Researcher: The target is the ribonuclease P protein component from Porphyromonas, and the binder is a nanobody.
Target sequence: MSKATFPKSQRLYLNSHKERVFSSRTGFVAYPFKVVYACGKEVDMLAPVELLVSVPKKRLKHAVDRNLVKRRTKEAYRLHKNELLAQAEKSFGLLVAFLYIGDGISSYSAIEQGVKKALRKLTEVCRSLERKEETE
Starting nanobody, the first parent sequence: QVQLQESGGGLVQPGGSLRLSCAASGSIYRLNNQGWYRQTPGNQRELVATIEDDGDTNYADSLKGRFTISRENAENTVYLQMNSLKPEDTAIYYCKYIVFTEPLGSYDYWGQGTQVTVSS

In silico complex, binder last:
């Protein structure tokens, strides 16, 4: 079994792709995250899902704490992303941002629960887009 | 520009119950995450419960079903029902609303806090 990875192609870093997400105003809460996303239709997607994890200074003042939360979030994502990636490949793909809204440093268990909820909801978004595409 | 008014705190014997209320008013266009937190002196505020825009709830692991968060949307009011109270539940309880301004921006609004004291 190879270890789960988070390669650069699965990271949301291109400015045009970020702008698509930031302008979408579409999202939901999966505590400790606010999740914002956009459909990848007519986007030259680098991967079926492109993810950005943001931990603002107002949530965690010290960089070491922000990096800890980012690492925990990315680890949970790496372990649980596969169903979402499979569904996104069947559709237009998704551009996704996770915004940390927790107070203080959330435990790995809390972060993992939030990531799993986010992934379940994003997977349903992909299924909903696939169903609309098939019926049109 | 959101104002939060908490009520329902007080003194209670172990095993007792309290119901906290948090009424929100002001420029309430969209409320995406509402919750209750508690704090003891010298410690950080800790999550008690949240209720999300889809109605899903989250609880601190240690509460084991003793607390229930609920929302009355017509009144913009969030409740925390606290049952089987223990001395370790003694704290100041705060309600919190998060209003999102941009995809990656937010403002946190906190209530003034309401004291809950559980003493034998």
């Amino acid at each position: 079994m190879s270890k789960a990875t988070f390669p650069k192609s699965q990271r949301l870093y291109l400015n045009s792709h970020k702008e698509r997400v930031f302008s979408s105003r579409t999202g939901f809460v999966a505590y400790p995250f606010k999740v914002v996303y956009a459909c990848g239709k007519e986007v030259d997607m680098l991967a079926p899902v492109e993810l950005l994890v943001s931990v603002p200074k107002k949530r965690l003042k010290h960089a070491v704490d922000r990096n800890l939360v980012k690492r925990r979030t990315k680890e949970a994502y790496r372990l649980h992303k596969n169903e979402l990636l499979a569904q996104a490949e069947k559709s237009f793909g998704l551009l996704v941002a996770f915004l940390y809204i927790g107070d203080g440093i959330s435990s790995y268990s809390a972060i993992e629960q939030g990531v799993k909820k986010a992934l379940r909801k994003l997977t349903e978004v992909c299924r909903s887009l696939e169903r609309k595409e098939e019926t049109e | 520009q959101v104002q939060l008014q908490e009520s329902g705190g007080g003194l209670v014997q172990p095993g007792g119950s309290l119901r906290l209320s948090c009424a929100a008013s002001g420029s309430i266009y969209r409320l995406n995450n509402q919750g209750w937190y508690r704090q003891t002196p010298g410690n950080q505020r800790e999550l008690v419960a949240t209720i999300e825009d889809d109605g899903d709830t989250n609880y601190a692991d240690s509460l084991k079903g003793r607390f229930t968060i609920s929302r009355e949307n017509a009144e913009n009011t969030v409740y925390l029902q606290m049952n089987s109270l223990k001395p370790e539940d003694t704290a100041i309880y705060y309600c919190k609303y998060i209003v999102f301004t941009e995809p990656l921006g937010s403002y946190d609004y906190w209530g003034q806090g309401t004291q809950v004291t559980v003493s034998s």
Every structure and every binding effect discussed here is computed, not measured, so each should be read as a prediction. In the first trial, the mutation is E52→W, in CDR2. How does predicted affinity change?

Modeller: Predicted affinity falls, by a large margin, so the parent sequence stays as it is. In the parent, E52 packs on the target's V29 and A30, hydrogen-bonds to the backbone of Y31 and forms a salt bridge with K117. With W52 the model no longer settles on a confident placement, so there are no new contacts to compare. A likely factor is size: tryptophan is much bulkier than glutamate, and it cannot pair with a lysine's charge.

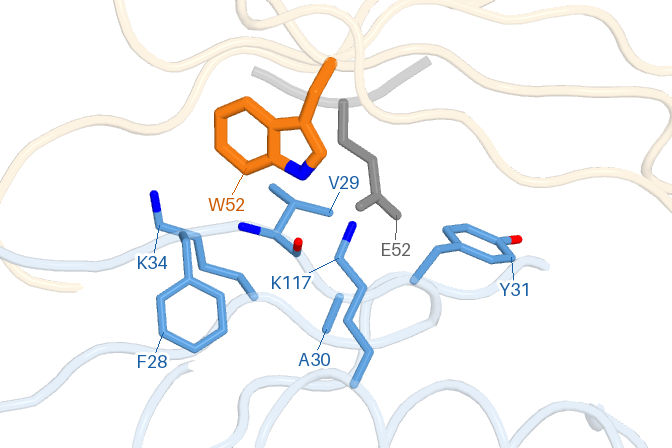
E52→W laid onto the earlier design's pose, with the old side chain in gray, the new one in orange and target residues F28, V29, A30, Y31, K34 and K117 in blue. The close-ups each come from a single predicted structure, whose polar contacts are dashed; a bond that most other predictions lack is treated as absent in the text.

Researcher: The next trial moves to CDR3, with F100→Y. In which direction does predicted binding go?

Modeller: Downward: binding is predicted to deteriorate badly, and the parent sequence is kept. F100 sits against V29, K34 and I101 of the target, a largely greasy patch. Tyrosine is nearly the same shape but adds a hydroxyl, and the model loses its confident pose. The probable reason is that a polar group is unwelcome in this patch, though no variant contacts exist to confirm it.

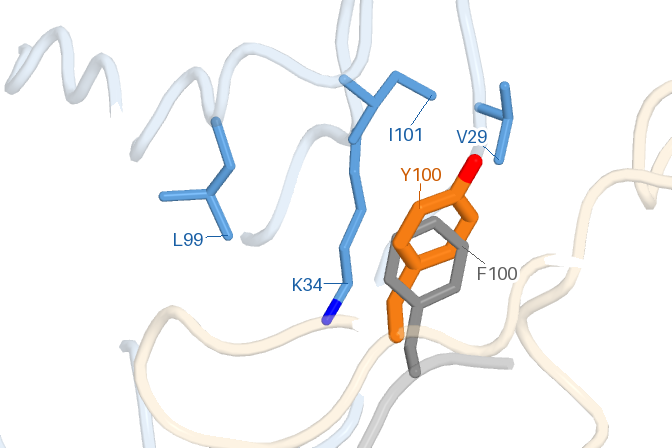
F100→Y beside target residues V29, K34, L99 and I101.

Researcher: Back at position 52, the mutation is E52→K. Is it a gain-of-affinity substitution?

Modeller: No, it is predicted to reduce affinity, again severely. The parent sequence still carries E52, whose negative charge pairs with the target's K117. Lysine reverses that charge, and no confident pose survives. Repulsion between K52 and K117 is the natural inference: two positive charges would sit where opposite charges had met.

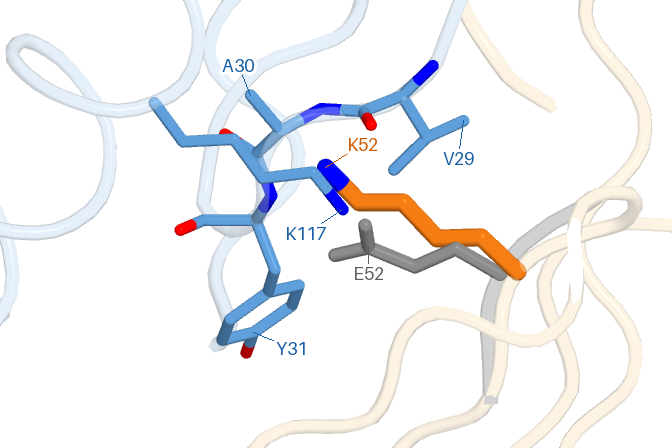
E52→K laid onto the earlier design's pose, near target residues V29, A30, Y31 and K117.

Researcher: Now F100→H, also in the parent sequence. Does this variant lose affinity for the target?

Modeller: Yes, a large loss is predicted, and F100 stays. The phenylalanine's contacts with V29, K34 and I101 have no confident counterpart in the variant. Histidine keeps an aromatic ring, but a smaller and more polar one, which probably suits the hydrophobic V29 and I101 less well.

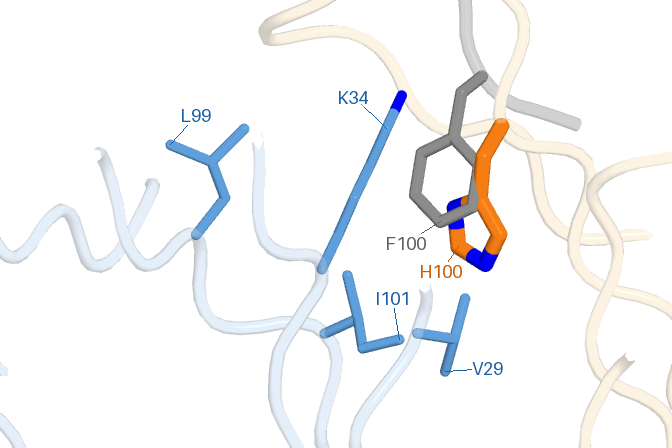
F100→H beside target residues V29, K34, L99 and I101.

Researcher: In CDR1, the mutation is N33→L. Is it favourable or unfavourable for binding?

Modeller: Favourable, by prediction, and plainly so; L33 joins the parent sequence. N33 packs on the target's V29, whereas L33 packs on Y31. Nearby, the binder's L31 now reaches V29 and N58 reaches Y31, while I98 gives up its contact with I101. Swapping a polar side chain for a hydrophobic one beside V29 and Y31 plausibly accounts for the gain.

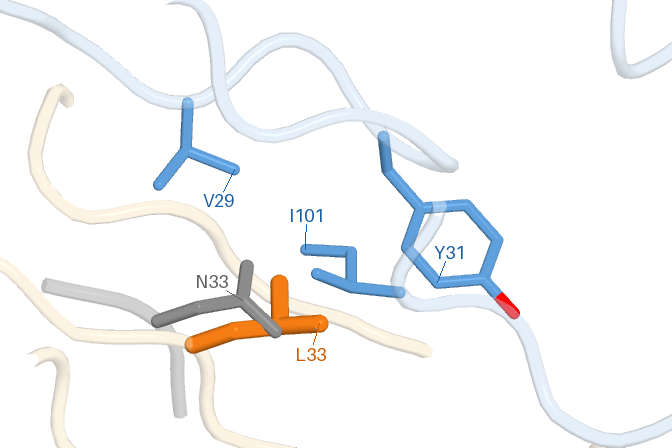
N33→L beside target residues V29, Y31 and I101.

Researcher: With L33 in place, the next trial is Y107→E, in CDR3. What happens to predicted affinity?

Modeller: Predicted affinity rises, and E107 is carried forward. The contacts say little about why: both Y107 and E107 only graze the target's K58, and D56 of the binder loses its packing against K117. A negative charge near a lysine could help at longer range, but that is a tentative reading.

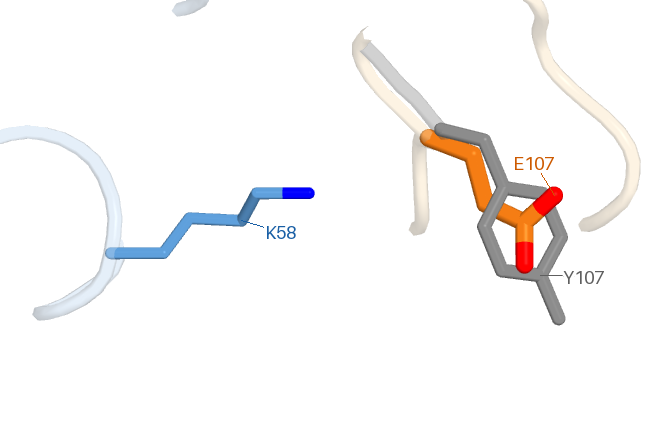
Y107→E beside target residue K58.

Researcher: P103→E puts another acid in CDR3. Which way does predicted binding move?

Modeller: Downward, and far: binding is predicted to deteriorate, so P103 remains in the parent sequence. P103 packs on the target's F22 and V36, and its backbone hydrogen-bonds to K34. With E103 the confident pose disappears. A charged side chain probably fits poorly against F22 and V36, where proline offers a nonpolar surface.

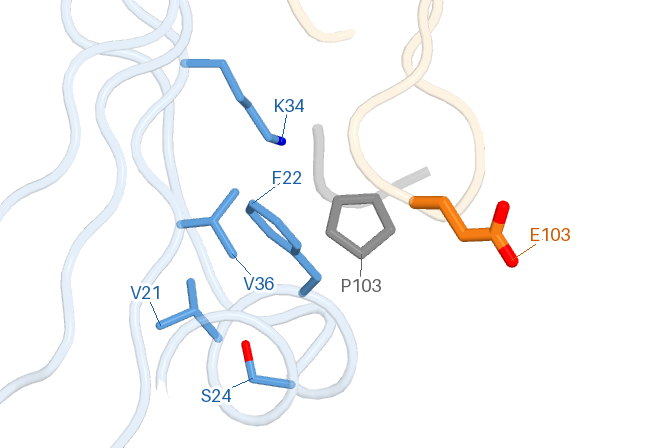
P103→E beside target residues V21, F22, S24, K34 and V36.

Researcher: Position 52 again, but keeping the charge: E52→D. Does this one gain affinity?

Modeller: No, it is predicted to reduce affinity, and the parent sequence keeps E52. D52 retains the salt bridge with K117 and the packing on V29, but loses contact with A30 and Y31, including the hydrogen bond to Y31's backbone. Elsewhere, D54 loses its own salt bridge with K117, D53 leaves V29, and D56 and L104 pick up packing on K117 and L99. Aspartate's shorter side chain may explain the lost reach; preserving the charge is not enough here.

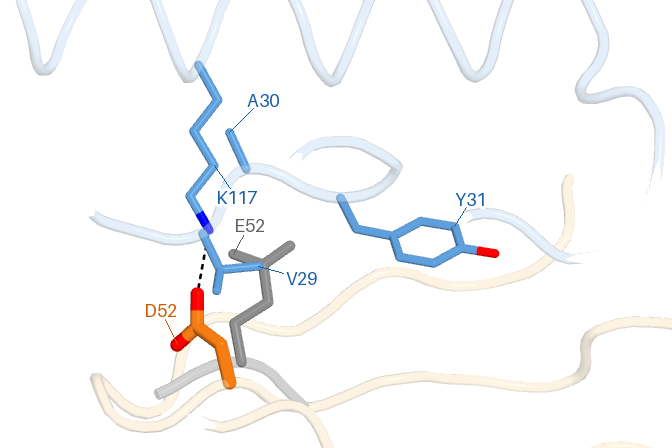
E52→D beside target residues V29, A30, Y31 and K117.

Researcher: Position 33 now holds leucine. The mutation is L33→W, larger and still hydrophobic. Does the variant lose affinity?

Modeller: Yes, a large loss is predicted, and L33 stays. W33 still packs on the target's Y31, so its own contact doesn't explain the result. Its neighbours shift, though: L31 comes away from F28 and V29, and T50 from Y31. New hydrogen bonds from R30 and D53 to the backbones of R25 and V29, and packing of I98 on I101, do not make up for it. The extra bulk is the likeliest culprit.

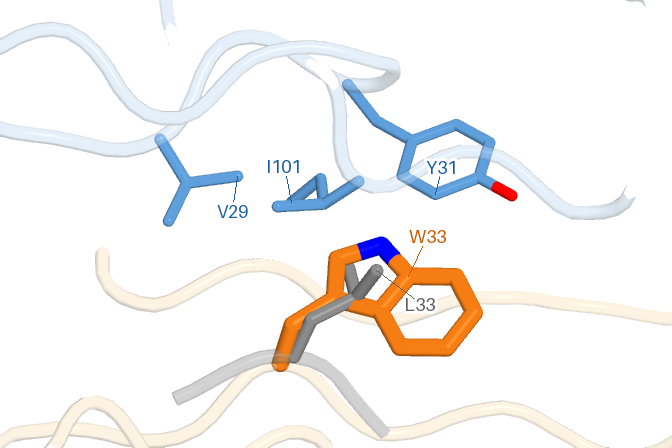
L33→W beside target residues V29, Y31 and I101.

Researcher: Two mutations arrive together in CDR3: T101→P + G105→E. Favourable or unfavourable?

Modeller: Favourable, by prediction, and both enter the parent sequence. Neither position makes much contact: 101 has no steady partner before or after, and 105 only brushes L99 either way. Around them, D53 gains a hydrogen bond to V29's backbone and P103 gains packing on S23, while E102 loses a backbone hydrogen bond to K34. These contacts don't settle the cause, and the two mutations cannot be credited separately.

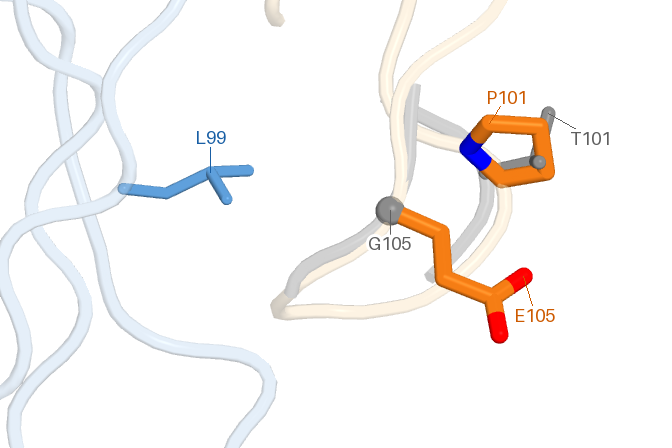
T101→P + G105→E, with target residue L99.

Researcher: Back to position 100 with a larger aromatic, F100→W. How does predicted affinity change?

Modeller: Predicted affinity falls, though less drastically than with Y100 or H100, and the parent sequence keeps F100. W100 holds on to V29, K34 and I101 but drops L99. L104 takes up L99 while leaving V36, and P103 loses S23 and V36. New polar contacts to K58, a hydrogen bond from S106 and a salt bridge from D108, don't rescue the ranking. Tryptophan's larger size probably disturbs the packing around it.

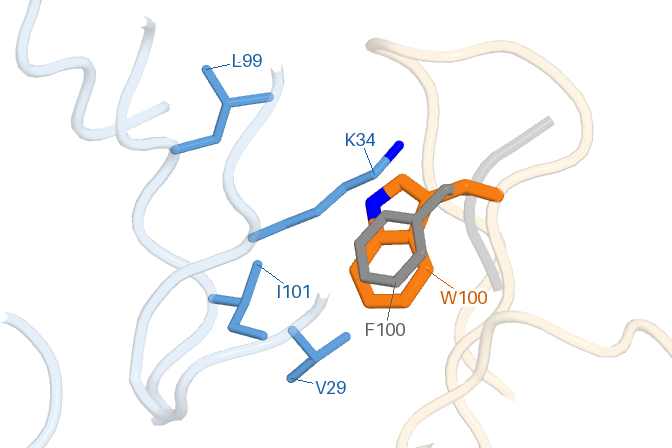
F100→W beside target residues V29, K34, L99 and I101.

Researcher: I98→V trims a hydrophobic side chain in CDR3. In which direction does binding go?

Modeller: No directional change is predicted, and the parent sequence retains I98. Isoleucine only grazes R59 and I101 at this stage, and valine only grazes R59. Both are hydrophobic and close in size, so a near tie is unsurprising.

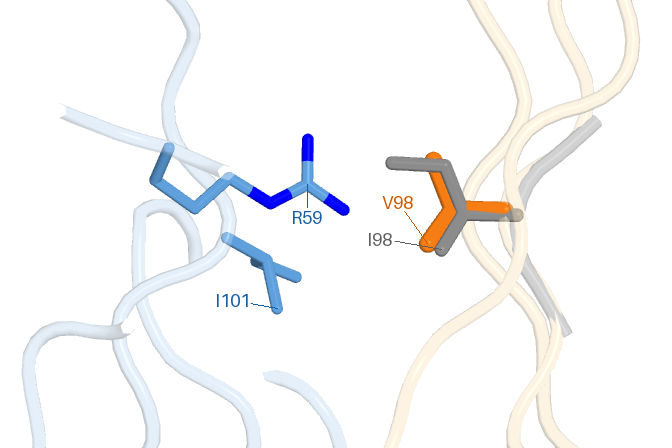
I98→V beside target residues R59 and I101.

Researcher: Three mutations together now: L31→I in CDR1 + E52→N in CDR2 + V99→S in CDR3. Is the combination a gain in affinity?

Modeller: Yes, affinity is predicted to improve, and all three join the parent sequence. L31 packs on F28; I31 packs on G27, F28 and K34. N52 gives up E52's salt bridge with K117 and its contacts with A30 and Y31, keeps packing on V29, and hydrogen-bonds to V29's backbone. Position 99 has no steady contact in either form. I98 regains I101, while D53 loses V29 and D54 loses K117. The broader packing of I31 may help, but the trial doesn't separate the three. It does show that the acid at 52 can be dispensed with in this context.

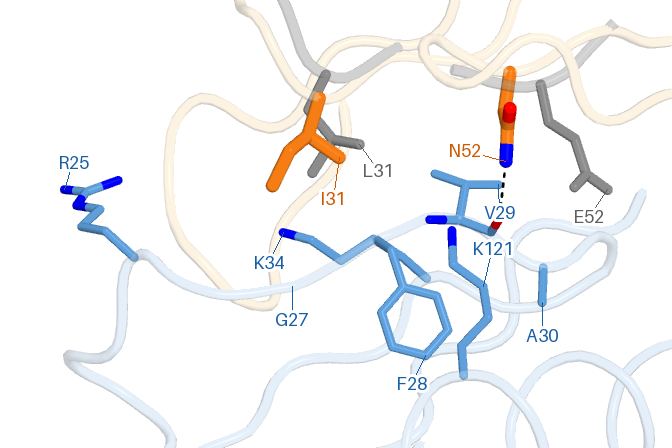
L31→I and E52→N from the triple mutation, beside target residues R25, G27, F28, V29, A30, K34 and K121.

Researcher: In CDR3, the pair E102→Q + S106→W. Does this variant lose affinity?

Modeller: Yes, a loss is predicted, and the parent sequence is unchanged. E102 has a salt bridge with the target's R25; Q102 merely grazes K34. S106 hydrogen-bonds to R59 through its side chain and to K58 through its backbone. W106 keeps the backbone bond and packs on P56, K58, R59 and L99, but loses the bond to R59. F100 also leaves L99, and P103 leaves R25. More packing at 106 doesn't bring a better prediction, and the pair alone can't say which mutation costs more.

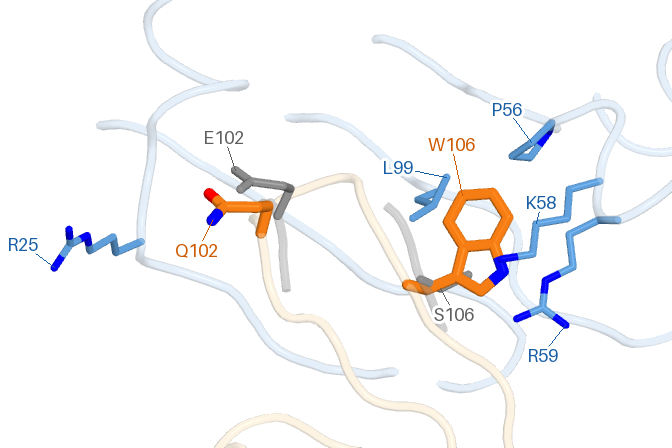
E102→Q + S106→W beside target residues R25, P56, K58, R59 and L99.

Researcher: Then E102→Q by itself, with S106 left alone. Favourable or unfavourable?

Modeller: Neither; it looks neutral in the predictions, and E102 stays in the parent sequence. The salt bridge with R25 goes, as does a backbone hydrogen bond from P101 to R25, yet the ranking hardly moves. Glutamine is close to glutamate in size but uncharged, so the charge seems to matter little here. That points to S106→W as the main source of the pair's predicted loss.

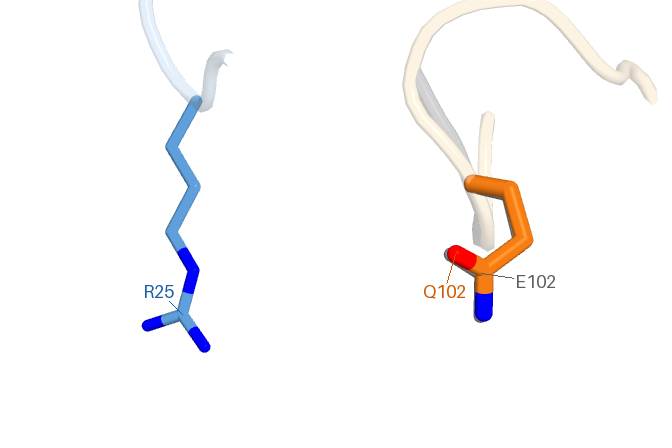
E102→Q beside target residue R25.

Researcher: I98→V returns, this time in the newer parent sequence, where I98 packs on I101. What happens to predicted affinity?

Modeller: Predicted affinity holds steady, so I98 is kept. V98 loses the packing on I101 and only grazes R59, but the ranking is about the same. That contact appears to carry little weight.

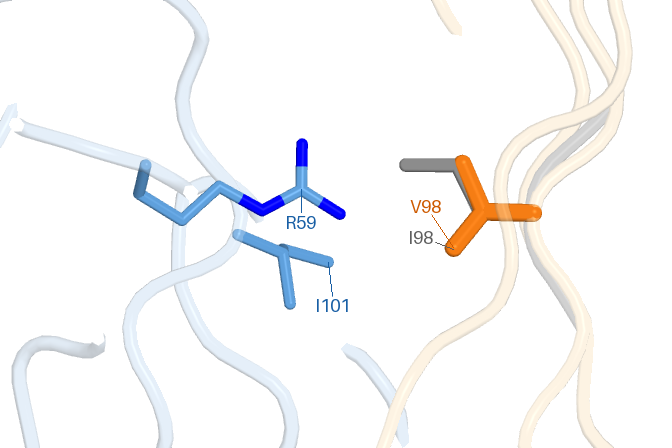
I98→V in the newer parent sequence, beside target residues R59 and I101.

Researcher: Which design comes out on top?

Modeller: The parent sequence as it now stands, with L31→I, N33→L, E52→N, V99→S, T101→P, G105→E and Y107→E. It is predicted to be far better than the starting nanobody.
Final sequence: QVQLQESGGGLVQPGGSLRLSCAASGSIYRINLQGWYRQTPGNQRELVATINDDGDTNYADSLKGRFTISRENAENTVYLQMNSLKPEDTAIYYCKYISFPEPLESEDYWGQGTQVTVSS

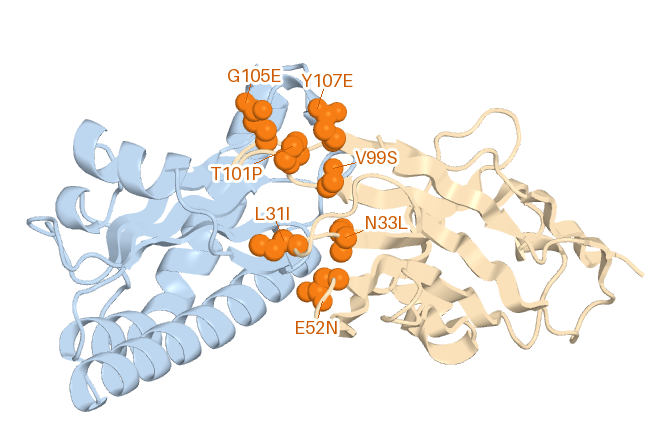
The whole final complex, with the target in pale blue, the binder in pale orange and the side chains that differ from the start as orange spheres.

Researcher: What, then, does this target want from a binder?

Modeller: The predictions favor a hydrophobic core flanked by well-placed polar groups. At 100, keep phenylalanine against V29, K34, L99 and I101: tyrosine, histidine and tryptophan all rank lower. At 103, keep proline against F22 and V36, and avoid glutamate. At 33, use leucine near V29 and Y31; asparagine is weaker and tryptophan apparently too large. Isoleucine at 31 suits G27, F28 and K34, though its benefit was never isolated.

Position 52 needs more care. Lysine and tryptophan are strongly disfavored and aspartate is worse than glutamate, while asparagine works as part of a triple mutation. At 106, keep the small serine, which bonds to K58 and R59, rather than tryptophan. Around the rim, the target's positive charges invite acids: in the final model D54 pairs with K121, D56 with K117 and D108 with R59, while K96 pairs with D103. None of those four was varied, so their importance is inferred from contacts alone. Such contacts can mislead, since E102 can lose its salt bridge, and I98 its packing, at little predicted cost.